# Side-chain changes in a minibinder against PraB

A phenylalanine in a loop of PraB, an alkane oxidation protein activator from Pseudomonas, was the most distinctive residue of the site studied here. Both helices of a 68-residue minibinder met at its ring. All structures and binding effects described here were computed, and none was measured.

Target sequence: MKSLKTFGCVTLFALCGGAISTASAATIAPAGSAFTTAGTITIKSPLSFNMPVTCNFAMAGSVASDGSVAAITSAVFSGSNPICSIPVASNFVWRLKLTGSGPDVFPGTLGALKLKVGSDCSSSPVNISVIWKNSTNTLSITSPQTVGACTITGLTASPSPAFTVSP

Starting binder: NRLRRKRRRLQRAFRNFRRMYMERVRRAREAGEGGEDSEFGDAMVKKRMSDFEKVKNEVMREIEEEMN

The target's Phe49 shared its loop with Leu47, Ser48 and Met51. The site also included a helical patch bearing Pro82, Ile83 and Ile86, and a stretch from Lys116 to Ser119. Each design changed one binder residue and was compared with the reference, meaning the best design up to that point.

## 1. Val59 to Ile

Val59, on the binder's second helix, rested against the target's Ile86 and Gly118. With Ile there, predicted engagement with the target faded. The larger side chain also reached target Leu47, but binder Phe14 lost target Ile86 and binder Val55 lost target Ser119. The extra carbon may have pushed its neighbours out of place.

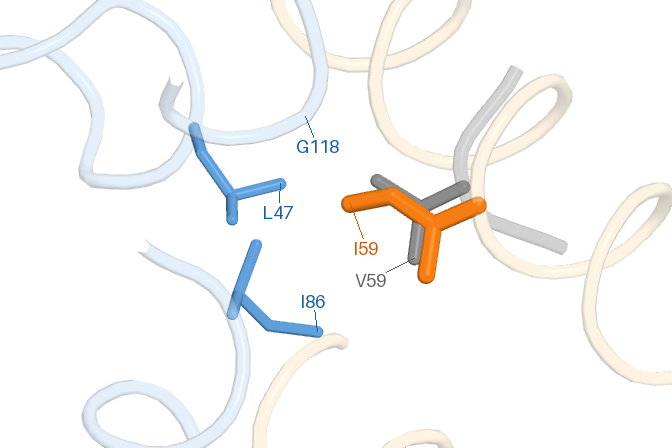
Val59 to Ile near Leu47, Ile86 and Gly118, with the old side chain gray, the new one orange and target residues blue. Here and below, any dashes link polar atoms that lie close in one sampled model; only those that persist from model to model count as bonds in the text.

## 2. Lys6 to Arg

Lys6, early in the first helix, grazed the target's Ser85. Changing it to Arg left the binder on par with the reference in predicted binding. Arg donated a hydrogen bond to the Ser85 backbone, but at the rim of an interface such a bond may gain little over bonding to water.

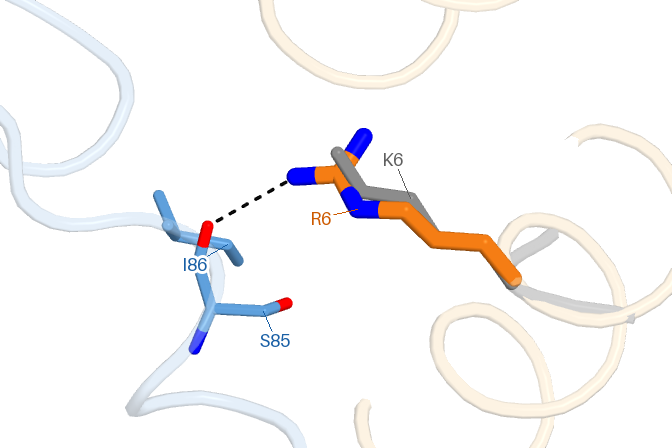
Lys6 to Arg beside target Ser85 and Ile86.

## 3. Glu62 to Asp

Glu62, on the second helix, formed a salt bridge with the target's Lys116. Relative to the reference, the Asp variant was predicted to bind about the same. The shorter acid scarcely reached Lys116, which suggested that the bridge contributed little.

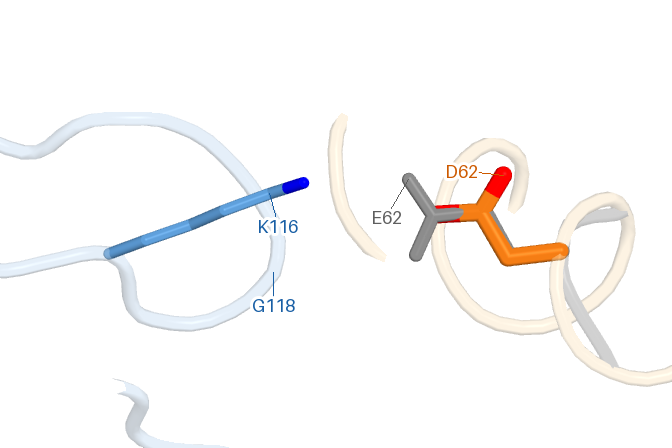
Glu62 to Asp near target Lys116 and Gly118.

## 4. Lys56 to Tyr

Lys56, on the second helix, made only glancing contact with the target's Leu47. Judged against the reference, Tyr conferred improved predicted binding, and this design became the new reference. Tyr touched Leu47 just as lightly, so the contacts did not explain the gain. A ring may have suited the edge of this nonpolar surface better than a charged chain.

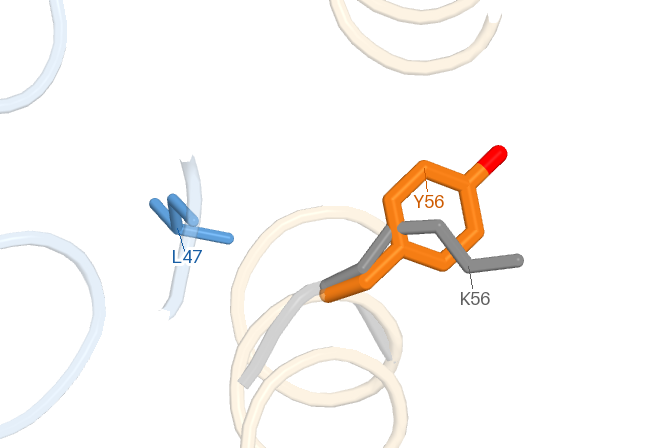
Lys56 to Tyr beside target Leu47.

## 5. Tyr21 to Val

Tyr21, on the first helix, lay against the target's Phe49 and Met51. With Val in its place, predicted engagement fell sharply. The variant could not be placed reliably on the target, so its contacts were unknown. Val probably lacked the reach to cover these loop residues, and it is also a poor helix former.

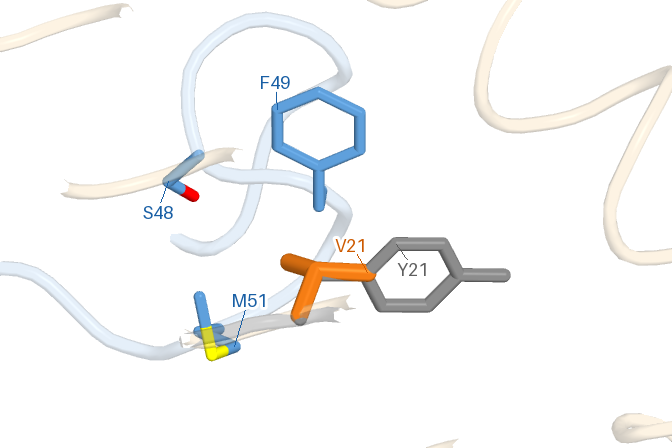
Tyr21 to Val, laid onto the earlier design's pose, near target Ser48, Phe49 and Met51.

## 6. Tyr56 to Glu

Tyr56 brushed the target's Leu47 in the reference. Changing it to Glu made the binder far inferior in predicted binding. Glu still grazed Leu47, but on the other helix binder Phe14 lost target Ile83, and binder Phe17 lost target Ser48 and Met51. Replacing the ring with an acid may have disturbed how the whole binder sat.

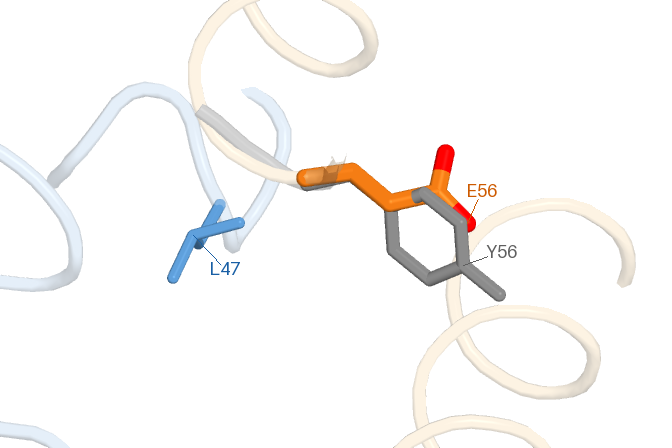
Tyr56 to Glu beside target Leu47.

## 7. Phe17 to Gln

Phe17, on the first helix, contacted the target's Ser48, Met51, Val53 and Ile83. Relative to the reference, the Gln variant was predicted to bind better, and it was carried forward with Tyr56. Gln gave up Val53, kept the other partners, reached Phe49 and formed a hydrogen bond to the Ser48 backbone. A less bulky side chain may have fitted more easily between the target's loop and Ile83.

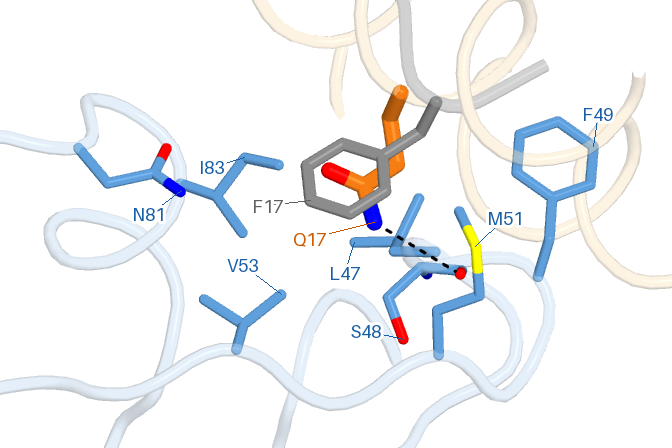
Phe17 to Gln among target Ser48, Phe49, Met51, Val53 and Ile83.

## 8. Gln17 to Met

Gln17 bonded to the target's Ser48 backbone and nestled among Phe49, Met51 and Ile83. Judged against the reference, Met conferred no appreciable change in predicted binding. It kept those partners without the hydrogen bond, while binder Ala13 gained contact with target Ile83. Nonpolar packing could apparently stand in for the bond.

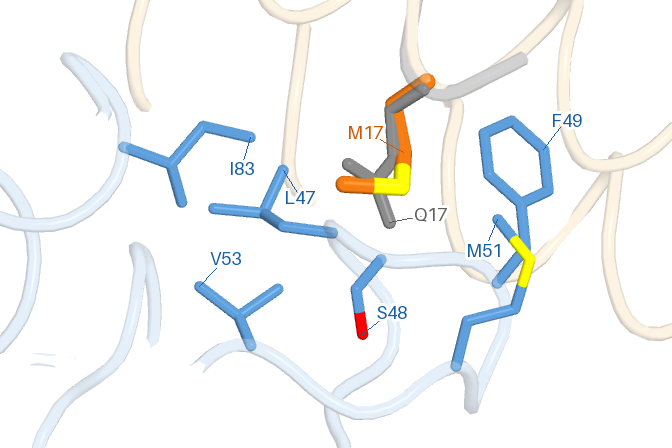
Gln17 to Met among target Ser48, Phe49, Met51 and Ile83.

## 9. Gln17 to Glu

The same Gln17, whose amide bonded to the target's Ser48, was changed to Glu. Predicted engagement remained steady. Glu lost the bond and the packing with Ser48 and Met51, but still lay against Phe49 and Ile83. Reaching these residues may have mattered more than staying neutral.

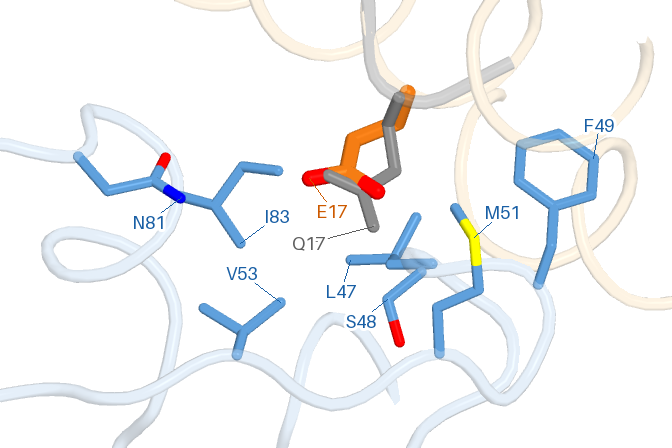
Gln17 to Glu among target Ser48, Phe49, Met51 and Ile83.

## 10. Asn16 to Asp

Asn16, on the first helix, had no lasting contact with the target. Changing it to Asp left the binder on par with the reference in predicted binding. Asp also stayed clear of the target, so its charge presumably had little to act on.

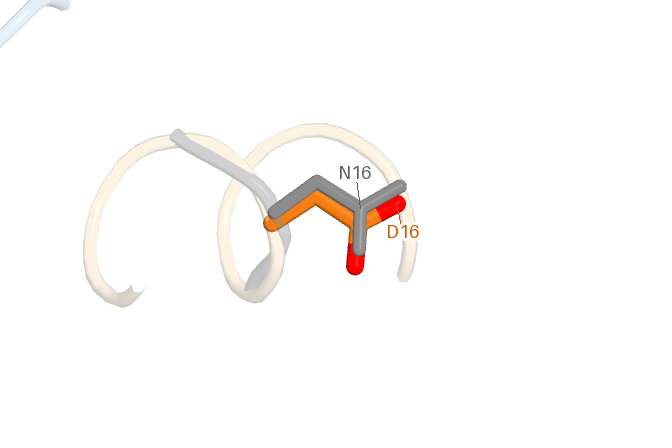
Asn16 to Asp, with no target residue close enough to be drawn.

## 11. Arg18 to Trp

Arg18, on the first helix, leaned on the target's Phe49. Relative to the reference, the Trp variant was predicted to bind about equally well. Trp met the same residue, suggesting that an indole and a long arginine side chain covered its ring comparably.

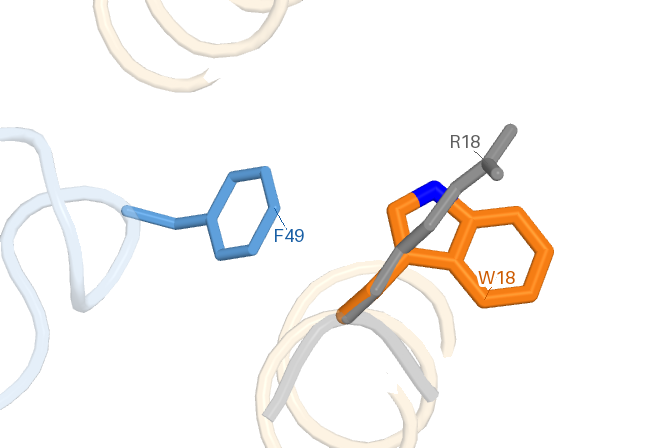
Arg18 to Trp beside target Phe49.

## 12. Phe52 to Trp

Phe52, on the second helix, sat against the target's Leu47 and Phe49. Judged against the reference, Trp conferred diminished predicted binding. It kept both partners and added a hydrogen bond to the Leu47 backbone, and binder Phe14 gained target Ile86. However, binder Gln17 lost its bond to target Ser48 and its contact with Phe49. The larger ring probably shifted the fit around the loop.

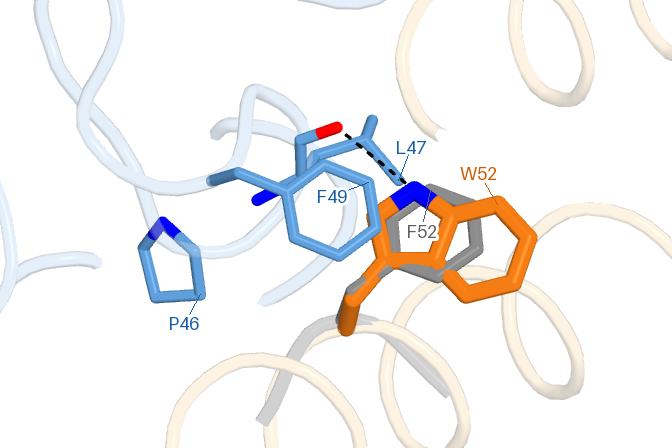
Phe52 to Trp near target Pro46, Leu47 and Phe49.

## 13. Gln17 to Ile

Gln17, lying between the target's Ser48 loop and Ile83, was next changed to Ile. Predicted engagement held steady. Ile contacted Ser48, Phe49, Met51 and Ile83 with no hydrogen bond. As with Met, filling the space with a medium-sized side chain seemed sufficient.

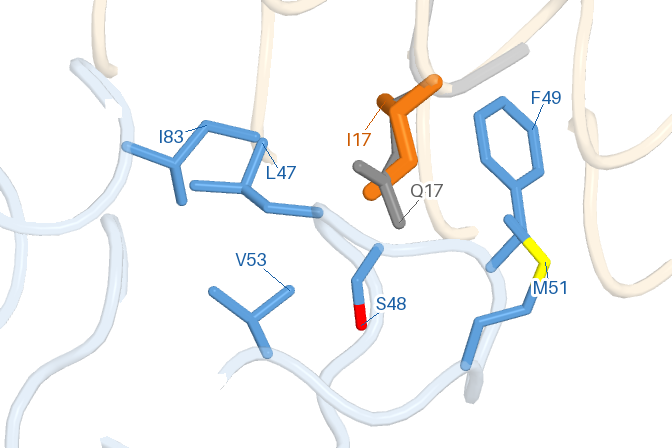
Gln17 to Ile among target Ser48, Phe49, Met51 and Ile83.

## 14. Gln17 to Asp

Gln17, in contact with the target's Ser48, Phe49, Met51 and Ile83, was also changed to Asp. This made the binder inferior to the reference in predicted binding. Asp only skimmed Leu47, Phe49, Met51 and Ile83. Since Glu had been tolerated, charge alone was an unlikely cause, and Asp was probably too short to pack here.

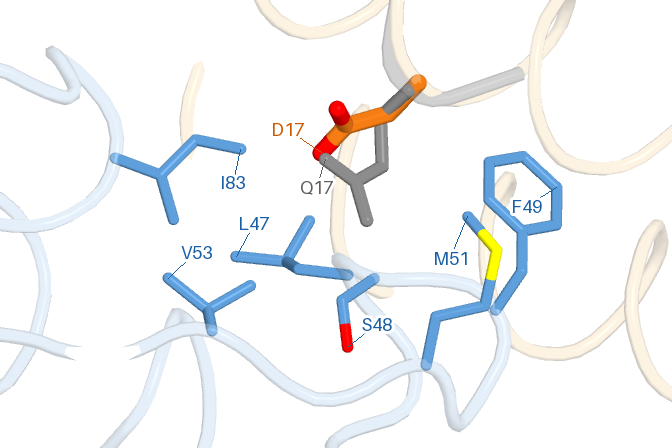
Gln17 to Asp near target Leu47, Phe49, Met51 and Ile83.

## 15. Val55 to Lys

Val55, on the second helix, fitted against the target's Pro46, Leu47, Gly118 and Ser119. Relative to the reference, the Lys variant was predicted to bind worse. Lys kept Leu47 and Ser119 but lost Pro46 and Gly118. A long, charged chain probably filled the space between these loops less well than compact, nonpolar Val.

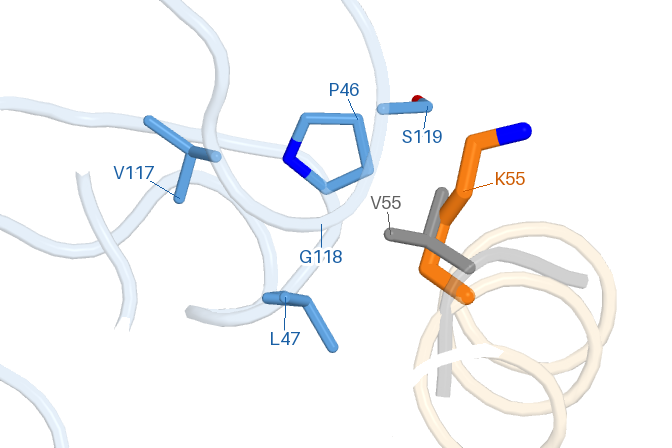
Val55 to Lys among target Pro46, Leu47, Gly118 and Ser119.

## 16. Tyr56 to His

Tyr56, at the fringe of the target's Leu47, was changed to His. Judged against the reference, this conferred no clear change in predicted binding. His likewise grazed Leu47, and binder Val59 gained contact with target Ile86. Taken with Lys and Glu, the result suggested a preference for a largely uncharged ring, though the light contact left the cause uncertain.

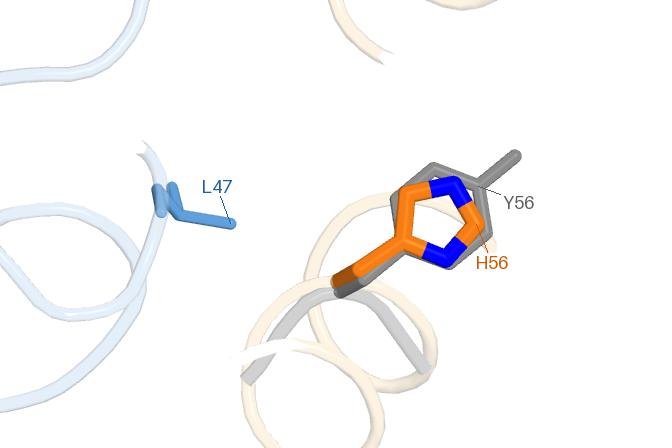
Tyr56 to His beside target Leu47.

## 17. Arg9 to Thr

Arg9, on the first helix, rested on the target's Pro82. With Thr there, predicted engagement stayed much the same. Thr preserved the contact, so neither the length nor the charge of Arg seemed necessary.

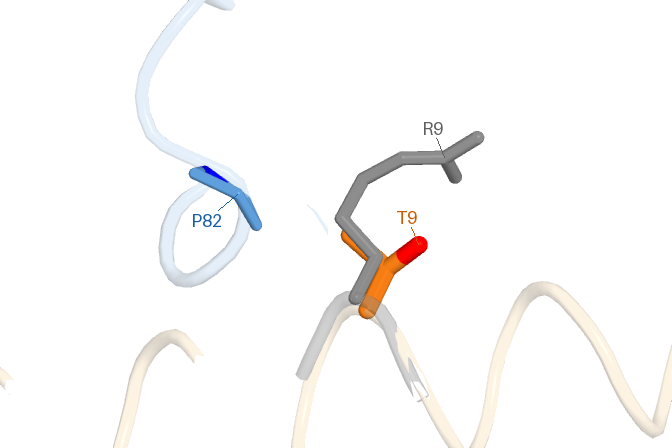
Arg9 to Thr beside target Pro82.

## 18. Arg2 to Tyr

Arg2, at the binder's amino end, made no persistent contact with the target. Changing it to Tyr left predicted binding on par with the reference. Tyr found no partner either, presumably because the position lay outside the interface.

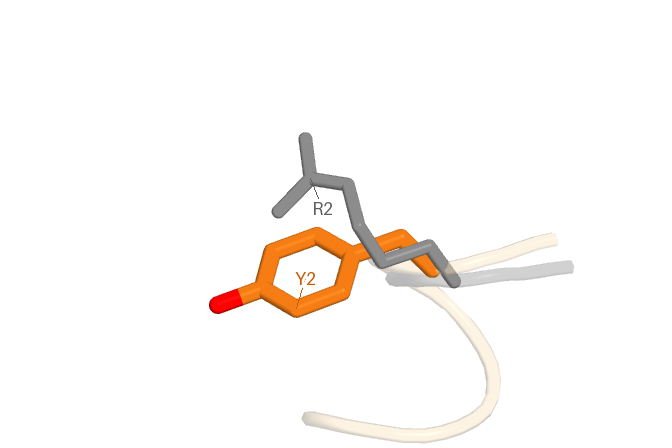
Arg2 to Tyr, with no target residue close enough to be drawn.

## The best design and what the target favored

Design 7 was the best overall, carrying Lys56 to Tyr and Phe17 to Gln. It was predicted to bind far better than the starting binder, with a confidently modelled interface.

Final binder: NRLRRKRRRLQRAFRNQRRMYMERVRRAREAGEGGEDSEFGDAMVKKRMSDFEKVYNEVMREIEEEMN

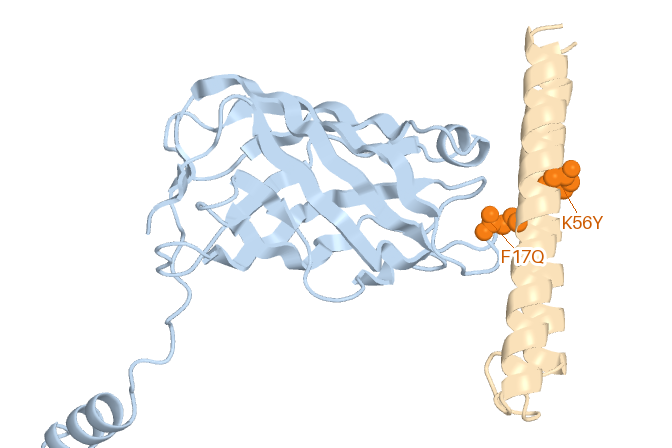
The whole final complex, with the target pale blue, the binder pale orange and the side chains that differ from the start as orange spheres.

The predictions favored close, mostly nonpolar cover of the target's loop from Leu47 to Met51. On the binder, this meant keeping the large ring of Tyr21 against target Phe49 and Met51, Phe52 against Leu47 and Phe49, and compact Val at positions 55 and 59 near target Gly118. Binder Leu10, Ala13 and Phe14 covered the target's helical patch, but were never varied.

Binder position 17 favored a medium-sized side chain able to reach target Phe49 and Ile83, with Gln, Met, Ile and Glu serving about equally. Position 56 favored a ring, either Tyr or His. Positions 2, 6, 9, 16, 18 and 62 each tolerated the change tried.

The predictions argued against shrinking Tyr21 to Val, enlarging Phe52 or Val59, placing Lys at 55, Phe or Asp at 17, or Lys or especially Glu at 56. An added hydrogen bond did not reliably improve predicted binding, and the fit of each side chain among its neighbours appeared to matter more.